# Swapping side chains at an antibody interface

The target is an NADH:ubiquinone oxidoreductase 30kDa subunit domain-containing protein from unclassified Theionarchaea.

Target sequence: MKAEELIEQVKALLGKNLLTYSVGRRNRVFIKVKNGYHLQVVTFFHQLEGHLSVISSVDLGEELELVYHFEISPLQVGLKTSAPKTSPRIETISDIYPSAAWYEREAMEMMGFNIVNHPDPRHLFLPDEYTECPLRRY

Starting antibody Fv, with heavy (HC) and light (LC) chains each numbered sequentially: VH: QITLKESGPTLVKPTQTLTLTCTFSGFSEDLSKMWVSWIRQPPGKALEWLALIFLKNKTINNPSLKSRLTVTKDTSKNQVVLTMTNMDPVDTATYYCARNDIVLILAYWGQGTLVTVSS VL: DIQMTQSPSSLSTSVGDRVTITCRASQGILYNLAWYQQKPGKAPKLLIYEATTLQSGVASRFSGSGSGTDFTFTISSLQPEDVATYFCQQDRSWSLTFGQGTKLEIK

Modelled complex:
């Protein structure tokens, strides 16, 4: 699938809820969507037989951002969505990609995301009683 | 002006295969980029979504009917084709094709074709 | 599947009256809801998408509100040409589902 084709399909799917996108070199695509609409895009990527490689997180200052890294051959796609740092709620994608649950737990533990409807929100690395988020900027 | 028109038989016998064609006209976009749904409405009943075709040959079928449905695009003829196997009198309905648009809404509809299944 | 339940199933009212129809989703669908008008023997016509946004060319007397699971469709002042059946449709899931419809008549 070509990058331009992917972007046109996401535009058709989301309309105004597609916030920004970019097409870089070497089939690199980034897409940022309004919070909650990432599920429609993840569903679309799953229908394209996309592979979820990793989920990373970014502290943008006033917002926290998740980046879902997908391989949709030959494309390398970063799907972004964000939430206010004061209410960092983002819906789980683990019903679509079960492997996401581990990356989402890391985000909850280290950055303080509230991953809504997560199947197992236990800590991966820190003791369960530890409540500070060591990678978040305060 | 975008126009969609359903064509095919209006009477089908039980167990036969229904083939309906949706012809697109008056559009500037390549059909290969359009998302197209088939929907039916039994007389006096609610609308039922049947299938969605997107890209050249990627389809999602209604799970209750998925083994009976095939949807294909013929971009050279500007047509989308629905095939539905093993027709039964309960499948009597008006069949519509529609173009999906922003957020999977159905902004453009054909006029519909009534298909009656009886012996 | 996400099930859509409309209320009422039918409604009879006078020209100039305010009409309100509700739609409830079996699970949260954000703003992924559309409203359609269908006249007898005709295909549905899209009126509202994203719960609140009027489709181009649709009269301003039509409006929508709500989010999540509870949605409302309103005609501020009923006109004779508004006699139709009205449906909601969710597009949160790619398995699209419709409400059973509300038949609107003028008494």
């Amino acid at each position: 699938m070509k990058a331009e084709e992917l972007i046109e399909q996401v535009k058709a799917l989301l309309g105004k809820n597609l916030l920004t996108y970019s097409v870089g070199r070497r089939n690199r695509v980034f897409i940022k969507v309004k919070n909650g609409y990432h599920l429609q895009v993840v569903t679309f990527f799953h229908q394209l037989e996309g592979h979820l490689s990793v989920i990373s997180s970014v502290d943008l200052g006033e917002e926290l951002e998740l980046v879902y890294h997908f391989e949709i051959s030959p494309l390398q796609v970063g799907l972004k969505t964000s939430a206010p740092k004061t209410s960092p709620r983002i819906e789980t994608i683990s019903d679509i990609y079960p492997s996401a649950a581990w990356y989402e737990r890391e985000a909850m533990e280290m950055m303080g995301f509230n991953i809504v409807n997560h199947p197992d929100p236990r800590h991966l690395f820190l003791p369960d009683e530890y409540t500070e988020c060591p990678l978040r900027r305060y | 002006q975008i126009t969609l028109k359903e064509s095919g038989p209006t009477l089908v016998k039980p167990t036969q295969t229904l083939t309906l064609t949706c012809t697109f006209s008056g559009f500037s976009e390549d059909l290969s980029k359009m998302w197209v749904s088939w929907i039916r409405q039994p007389p006096g009943k609610a609308l039922e979504w049947l299938a969605l075709i997107f890209l050249k040959n990627k389809t999602i079928n209604n799970p209750s009917l998925k083994s009976r449905l095939t949807v294909t695009k013929d971009t050279s003829k500007n047509q989308v084709v629905l095939t539905m196997t093993n027709m039964d009198p309960v499948d009597t309905a008006t069949y519509y094709c529609a173009r999906n648009d922003i957020v999977l809404i159905l902004a453009y509809w054909g006029q519909g074709t009534l298909v009656t299944v009886s012996s | 599947d996400i099930q859509m339940t409309q209320s009422p199933s039918s409604l009879s009212t006078s020209v100039g009256d305010r009409v309100t129809i509700t739609c409830r989703a079996s699970q949260g669908i954000l703003y992924n809801l559309a409203w359609y008008q269908q006249k007898p023997g005709k295909a549905p016509k899209l009126l509202i998408y994203e719960a609140t946004t009027l489709q181009s060319g649709v009269a301003s007397r039509f409006s929508g509100s709500g989010s999540g699971t509870d949605f409302t469709f309103t005609i501020s002042s009923l006109q004779p040409e508004d006699v139709a059946t009205y449906f909601c449709q969710q597009d949160r899931s790619w398995s699209l589902t419709f409400g059973q419809g509300t038949k609107l008549e003028i008494k």

Every structure and effect described here is a computed prediction, unconfirmed by experiment.

Trial 1. HC W35P/L104I with LC R92L is expected to lower affinity sharply from the starting design, which remains the incumbent. HC W35 hydrogen-bonds to target Q9 and lies against target L13 and F44, HC L104 also meets target L13, and LC R92 bonds to the backbone of target G36. The variant has no reliable placement on the target. Losing the large tryptophan ring is a plausible cause, though the swaps cannot be separated.

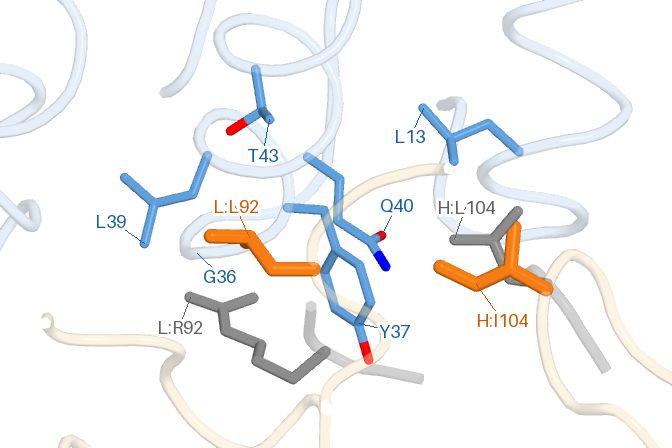
LC R92L and HC L104I near target L13, G36 and L39, with old side chains gray, new ones orange and target residues blue. Dashes in these pictures mark polar contacts in a single prediction; the text counts only contacts that most of the models share.

Trial 2. For LC W94H, the predicted call is greatly reduced binding. The tryptophan, in CDR-L3, covers target L13, T43, F44 and Q47, whereas histidine leaves the complex uncertain. This largely hydrophobic patch probably suits a small polar ring poorly.

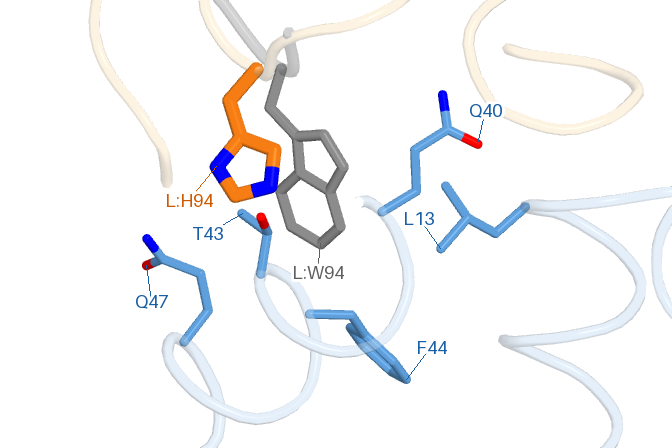
LC W94H laid onto the earlier design's pose, beside target L13, T43, F44 and Q47.

Trial 3. Versus the incumbent, HC I102F/V103L with LC E50M is predicted to be a much weaker binder. In CDR-H3, HC I102 rests on target G15, while HC V103 pairs backbone to backbone with target A12 and L13. LC E50 hydrogen-bonds to target N17 and Y37. No dependable new contacts emerge, but crowding of the loop and removal of the glutamate could each contribute.

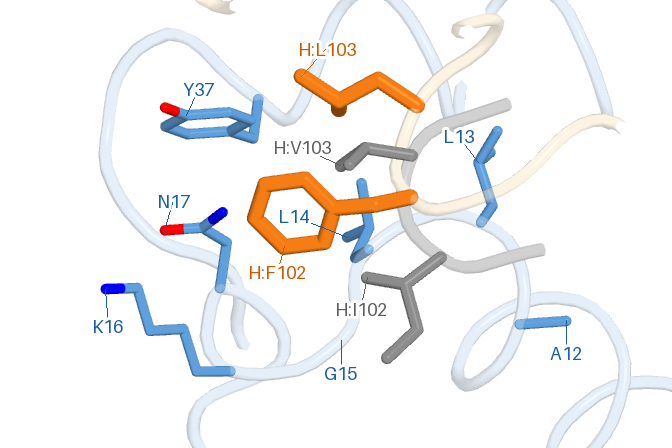
HC I102F/V103L near target A12, L13 and G15.

Trial 4. With HC L55I/V103S and LC Y31F, modelled binding is enhanced, and the variant becomes the incumbent. HC I55 keeps the contact with target Q9 and exchanges target M1 for F44 and L48, hydrophobic partners suited to its branched side chain. HC S103 preserves the backbone pairing, and LC F31 only grazes target Y37, as tyrosine does. The new packing is a likely contributor, but no swap is isolated.

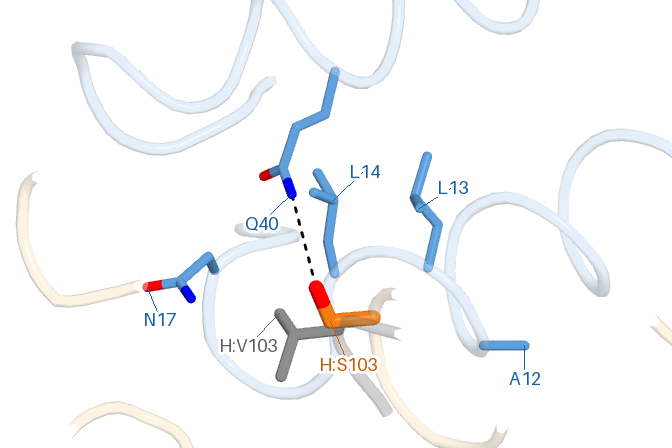
HC V103S near target A12, L13 and Q40.

Trial 5. In the computed complex, HC I60T with LC E50Y/W94T binds far less favorably than the incumbent. The swaps replace the isoleucine against target Q47, the glutamate facing target Y37 and the ring over target F44, and the resulting geometry is unreliable. As in trial 2, stripping hydrophobic surface from LC 94 may matter.

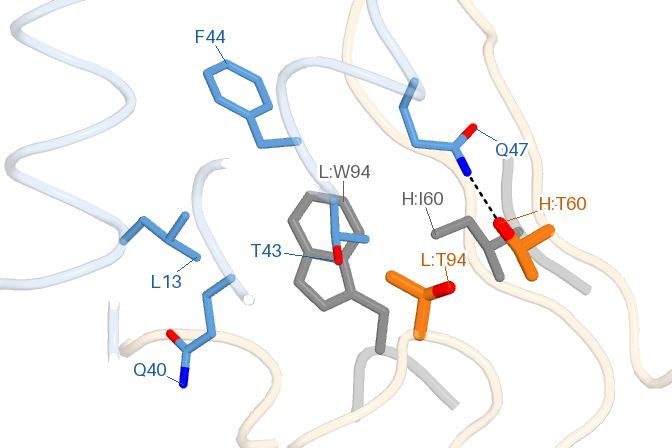
LC W94T and HC I60T near target T43, F44 and Q47.

Trial 6. After HC F54W, the binder is predicted to show a large loss in affinity. The phenylalanine, in CDR-H2, sits against target F44 and Q47, while tryptophan yields no credible arrangement. Both are aromatic, so the site seems to select for size and shape.

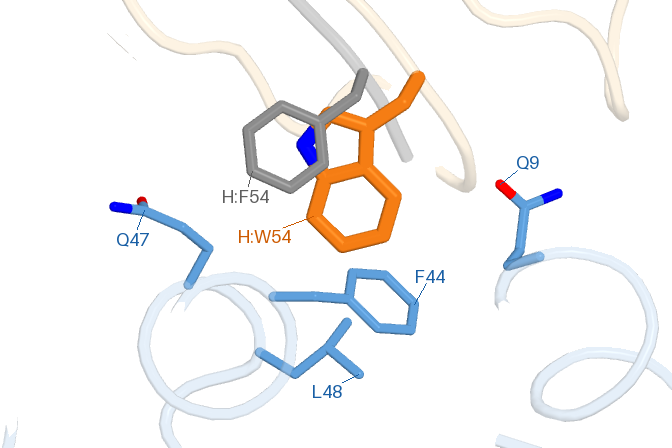
HC F54W near target F44, Q47 and L48.

Trial 7. HC I60N/S103M with LC R92Q is expected to lower affinity severely. In the incumbent, HC I60 contacts target Q47, HC S103 pairs with the backbone of target A12 and L13, and LC R92 bonds to target G36. The variant's contacts are unresolved. Methionine, like leucine earlier, may be too bulky at HC 103, although other swaps accompany both.

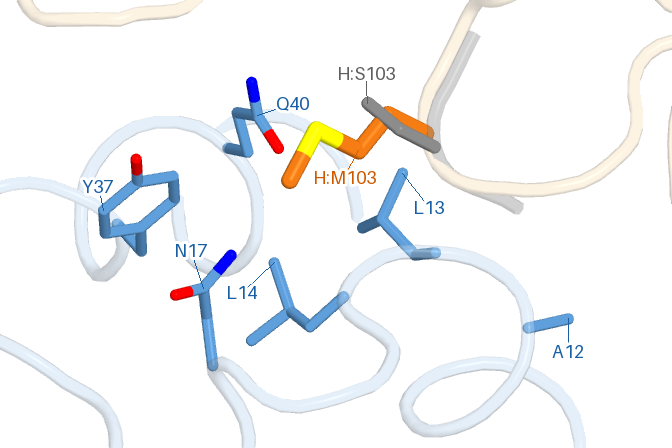
HC S103M near target A12, L13 and Q40.

Trial 8. The prediction for LC L30W is a steep drop in binding. The leucine, in CDR-L1, leans on the target loop at G36 and Y37. With tryptophan the antibody cannot be placed reliably, perhaps because the broad, rigid ring does not fit beside that loop.

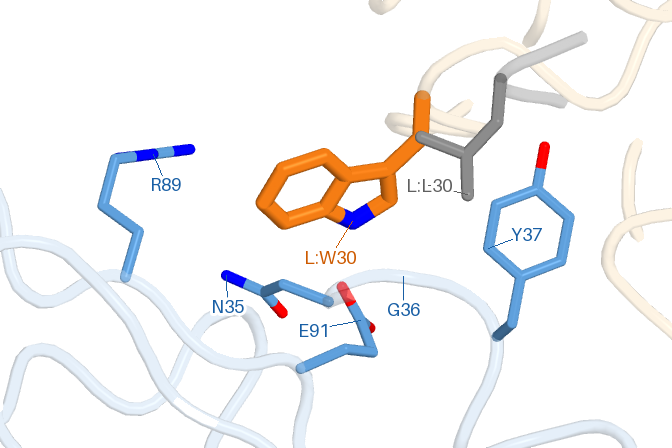
LC L30W near target G36, Y37 and E91.

Trial 9. Against the incumbent, LC D91T is predicted to be the weaker binder. Either residue hydrogen-bonds through its backbone to target Q40, so the local contact does not explain the result. Elsewhere, HC S103 loses its backbone bond to target A12, suggesting that the swap shifts CDR-H3 indirectly.

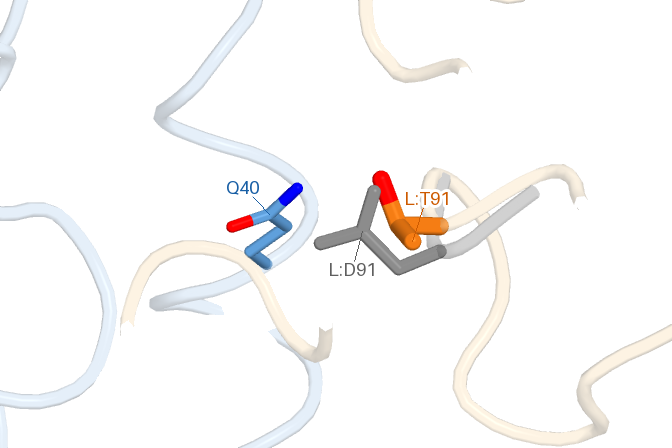
LC D91T beside target Q40.

Trial 10. Here the swap is LC N32F, and computed binding is enhanced, making this variant the incumbent. Asparagine scarcely reaches target Y37 and Q40, whereas phenylalanine settles against both and against target G36. The ring probably fills underused space. Nearby, LC F31 takes over from LC L30 at target G36. Farther away, HC I102 gains target L14, HC K58 trades its salt bridge with target E49 for packing against target L48, and HC S103 loses its bond to target A12. That last loss is evidently tolerable, so it is unlikely to explain trial 9 alone.

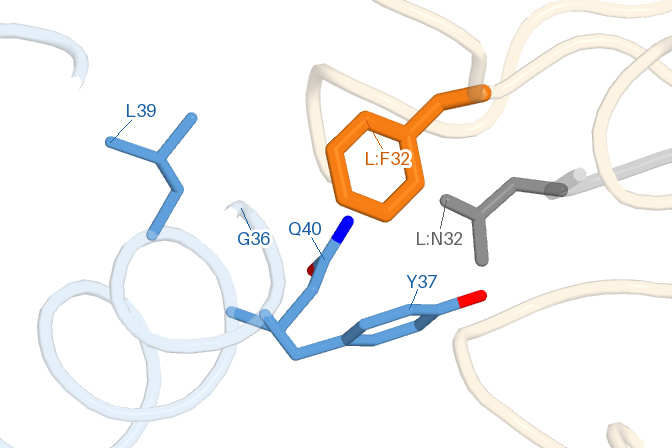
LC N32F near target G36, Y37 and Q40.

Trial 11. As modelled, HC F54L/I102F with LC R92W binds much less favorably than the incumbent. Beforehand, HC F54 meets target F44 and Q47, HC I102 meets target L14, and LC R92 lies along target L39 and forms a salt bridge with target D95. Afterward, no trustworthy complex emerges. The lost ring at HC 54, added bulk at HC 102 and lost charge at LC 92 are all possible causes.

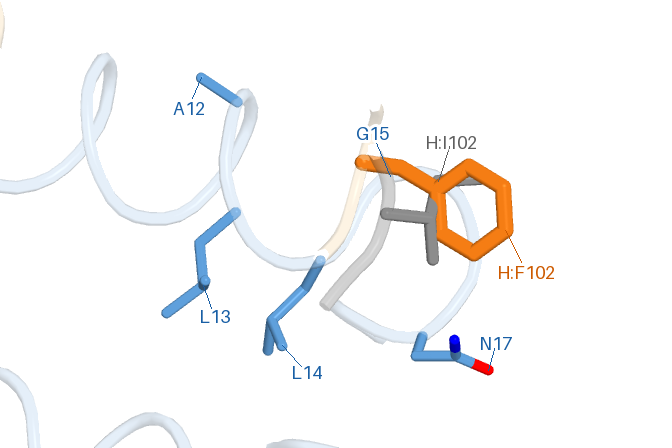
HC I102F near target L14, G15 and N17.

Trial 12. After HC K33V/I102A with LC L30S, the binder shows a predicted loss in affinity. HC V33 cannot keep lysine's salt bridge to target E8, HC A102 only brushes target L13 and L14, and LC S30 gives up leucine's packing against target L39 and E91. Each shorter side chain loosens a contact, so the cost may be shared.

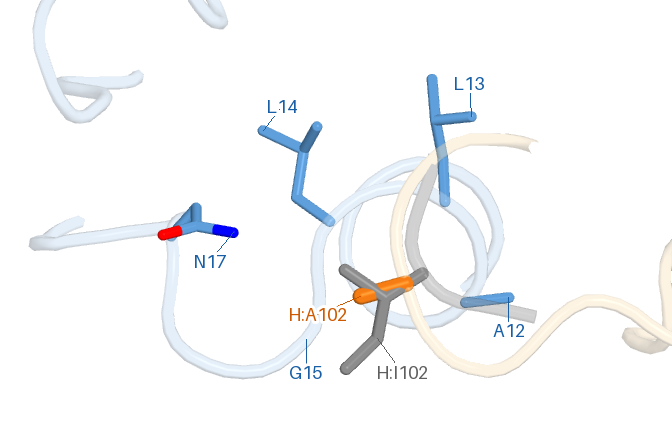
HC I102A near target L13 and L14.

Trial 13. LC R92E is expected to lower affinity greatly. Glutamate loses the salt bridge to target D95 and merely skims target L39 and Q40. HC I102 and LC F31 also lose packing, and HC K58 returns from target L48 to E49. This lone swap suggests that a long, positive side chain suits the acidic partner, which would repel glutamate.

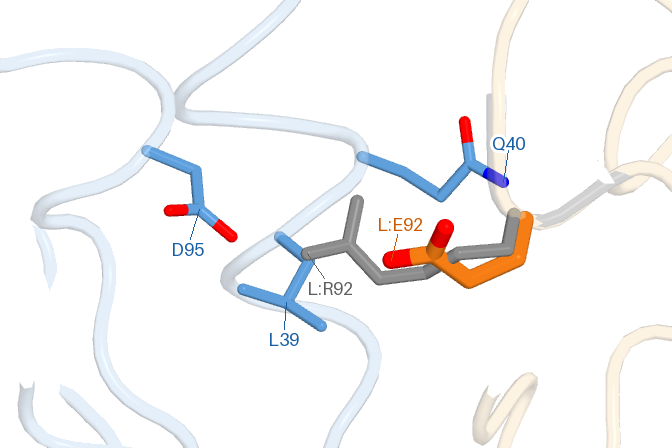
LC R92E near target L39, Q40 and D95.

Trial 14. For HC I55T/I102G with LC W94F, the predicted call is enhanced binding, and all are carried forward. HC T55 gives up target F44 and L48 but hydrogen-bonds to target Q9 through both side chain and backbone. HC G102 exchanges packing against target L14 for a backbone bond to target N17, perhaps helped by glycine's flexibility. LC F94 keeps target T43 and F44 while releasing target L13, Q40 and Q47. Around them, HC W35 and N100 engage target A12 and HC K56 reaches target E5, while HC F54, K58 and S103 lose contacts with target Q47, L48 and Q40, respectively. The grip appears to shift toward the target's first helix, with no single swap provably responsible.

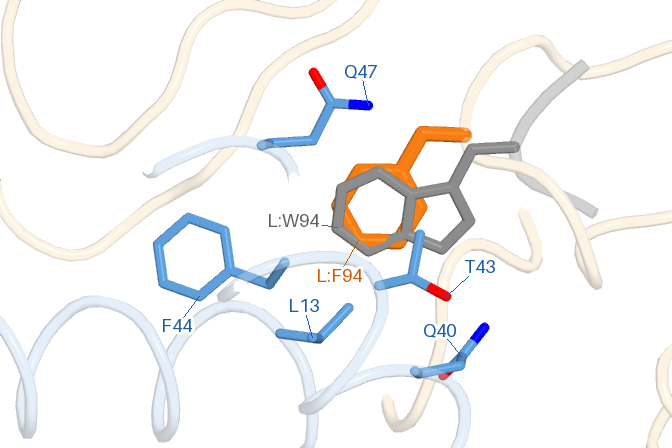
LC W94F near target L13, T43 and F44.

Trial 15. Versus the incumbent, HC K33M with LC F32G/E50Q is predicted to be a far weaker binder. Methionine cannot form the salt bridge to target E8, glycine removes the ring against target Y37, L39 and Q40, and glutamine neutralizes a hydrogen-bond partner of target Y37. The new geometry is uncertain, but trial 10 suggests that the missing ring accounts for some of the loss.

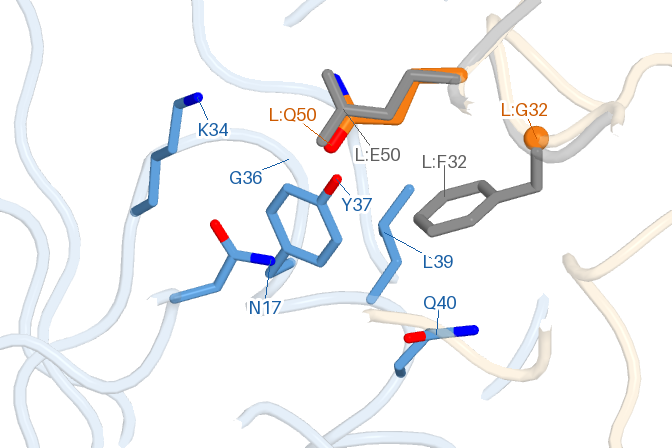
LC F32G/E50Q laid onto the earlier design's pose, near target Y37, L39 and Q40.

The best design overall comes from trial 14 and is predicted to bind far better than the start. It carries HC L55T/I102G/V103S and LC Y31F/N32F/W94F.

Final sequence: VH: QITLKESGPTLVKPTQTLTLTCTFSGFSEDLSKMWVSWIRQPPGKALEWLALIFTKNKTINNPSLKSRLTVTKDTSKNQVVLTMTNMDPVDTATYYCARNDGSLILAYWGQGTLVTVSS VL: DIQMTQSPSSLSTSVGDRVTITCRASQGILFFLAWYQQKPGKAPKLLIYEATTLQSGVASRFSGSGSGTDFTFTISSLQPEDVATYFCQQDRSFSLTFGQGTKLEIK

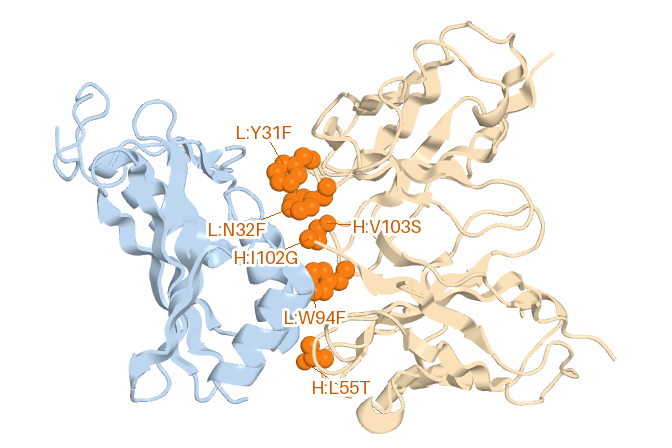
The whole final complex, with the target pale blue, the binder pale orange and side chains that differ from the start as orange spheres.

The predictions favor well-fitted aromatic rings on this target: HC W35, HC F54 and LC F94 around target F44, and LC F32 against target Y37, L39 and Q40. LC N32F is the only gain traced to a single swap. They also favor keeping LC D91 at target Q40 and a positive LC R92 near target D95. Evidence from combined swaps supports HC K33 opposite target E8, LC E50 at target Y37, a hydrogen-bonding threonine at HC 55, and compact HC G102 and S103, which bond through their backbones.

The predictions disfavor tryptophan at HC 54 or LC 30, small polar residues at LC 94 and charge reversal at LC 92. More tentatively, they argue against extra bulk at HC 102 and 103, and against shortening a side chain when no new contact replaces the one lost.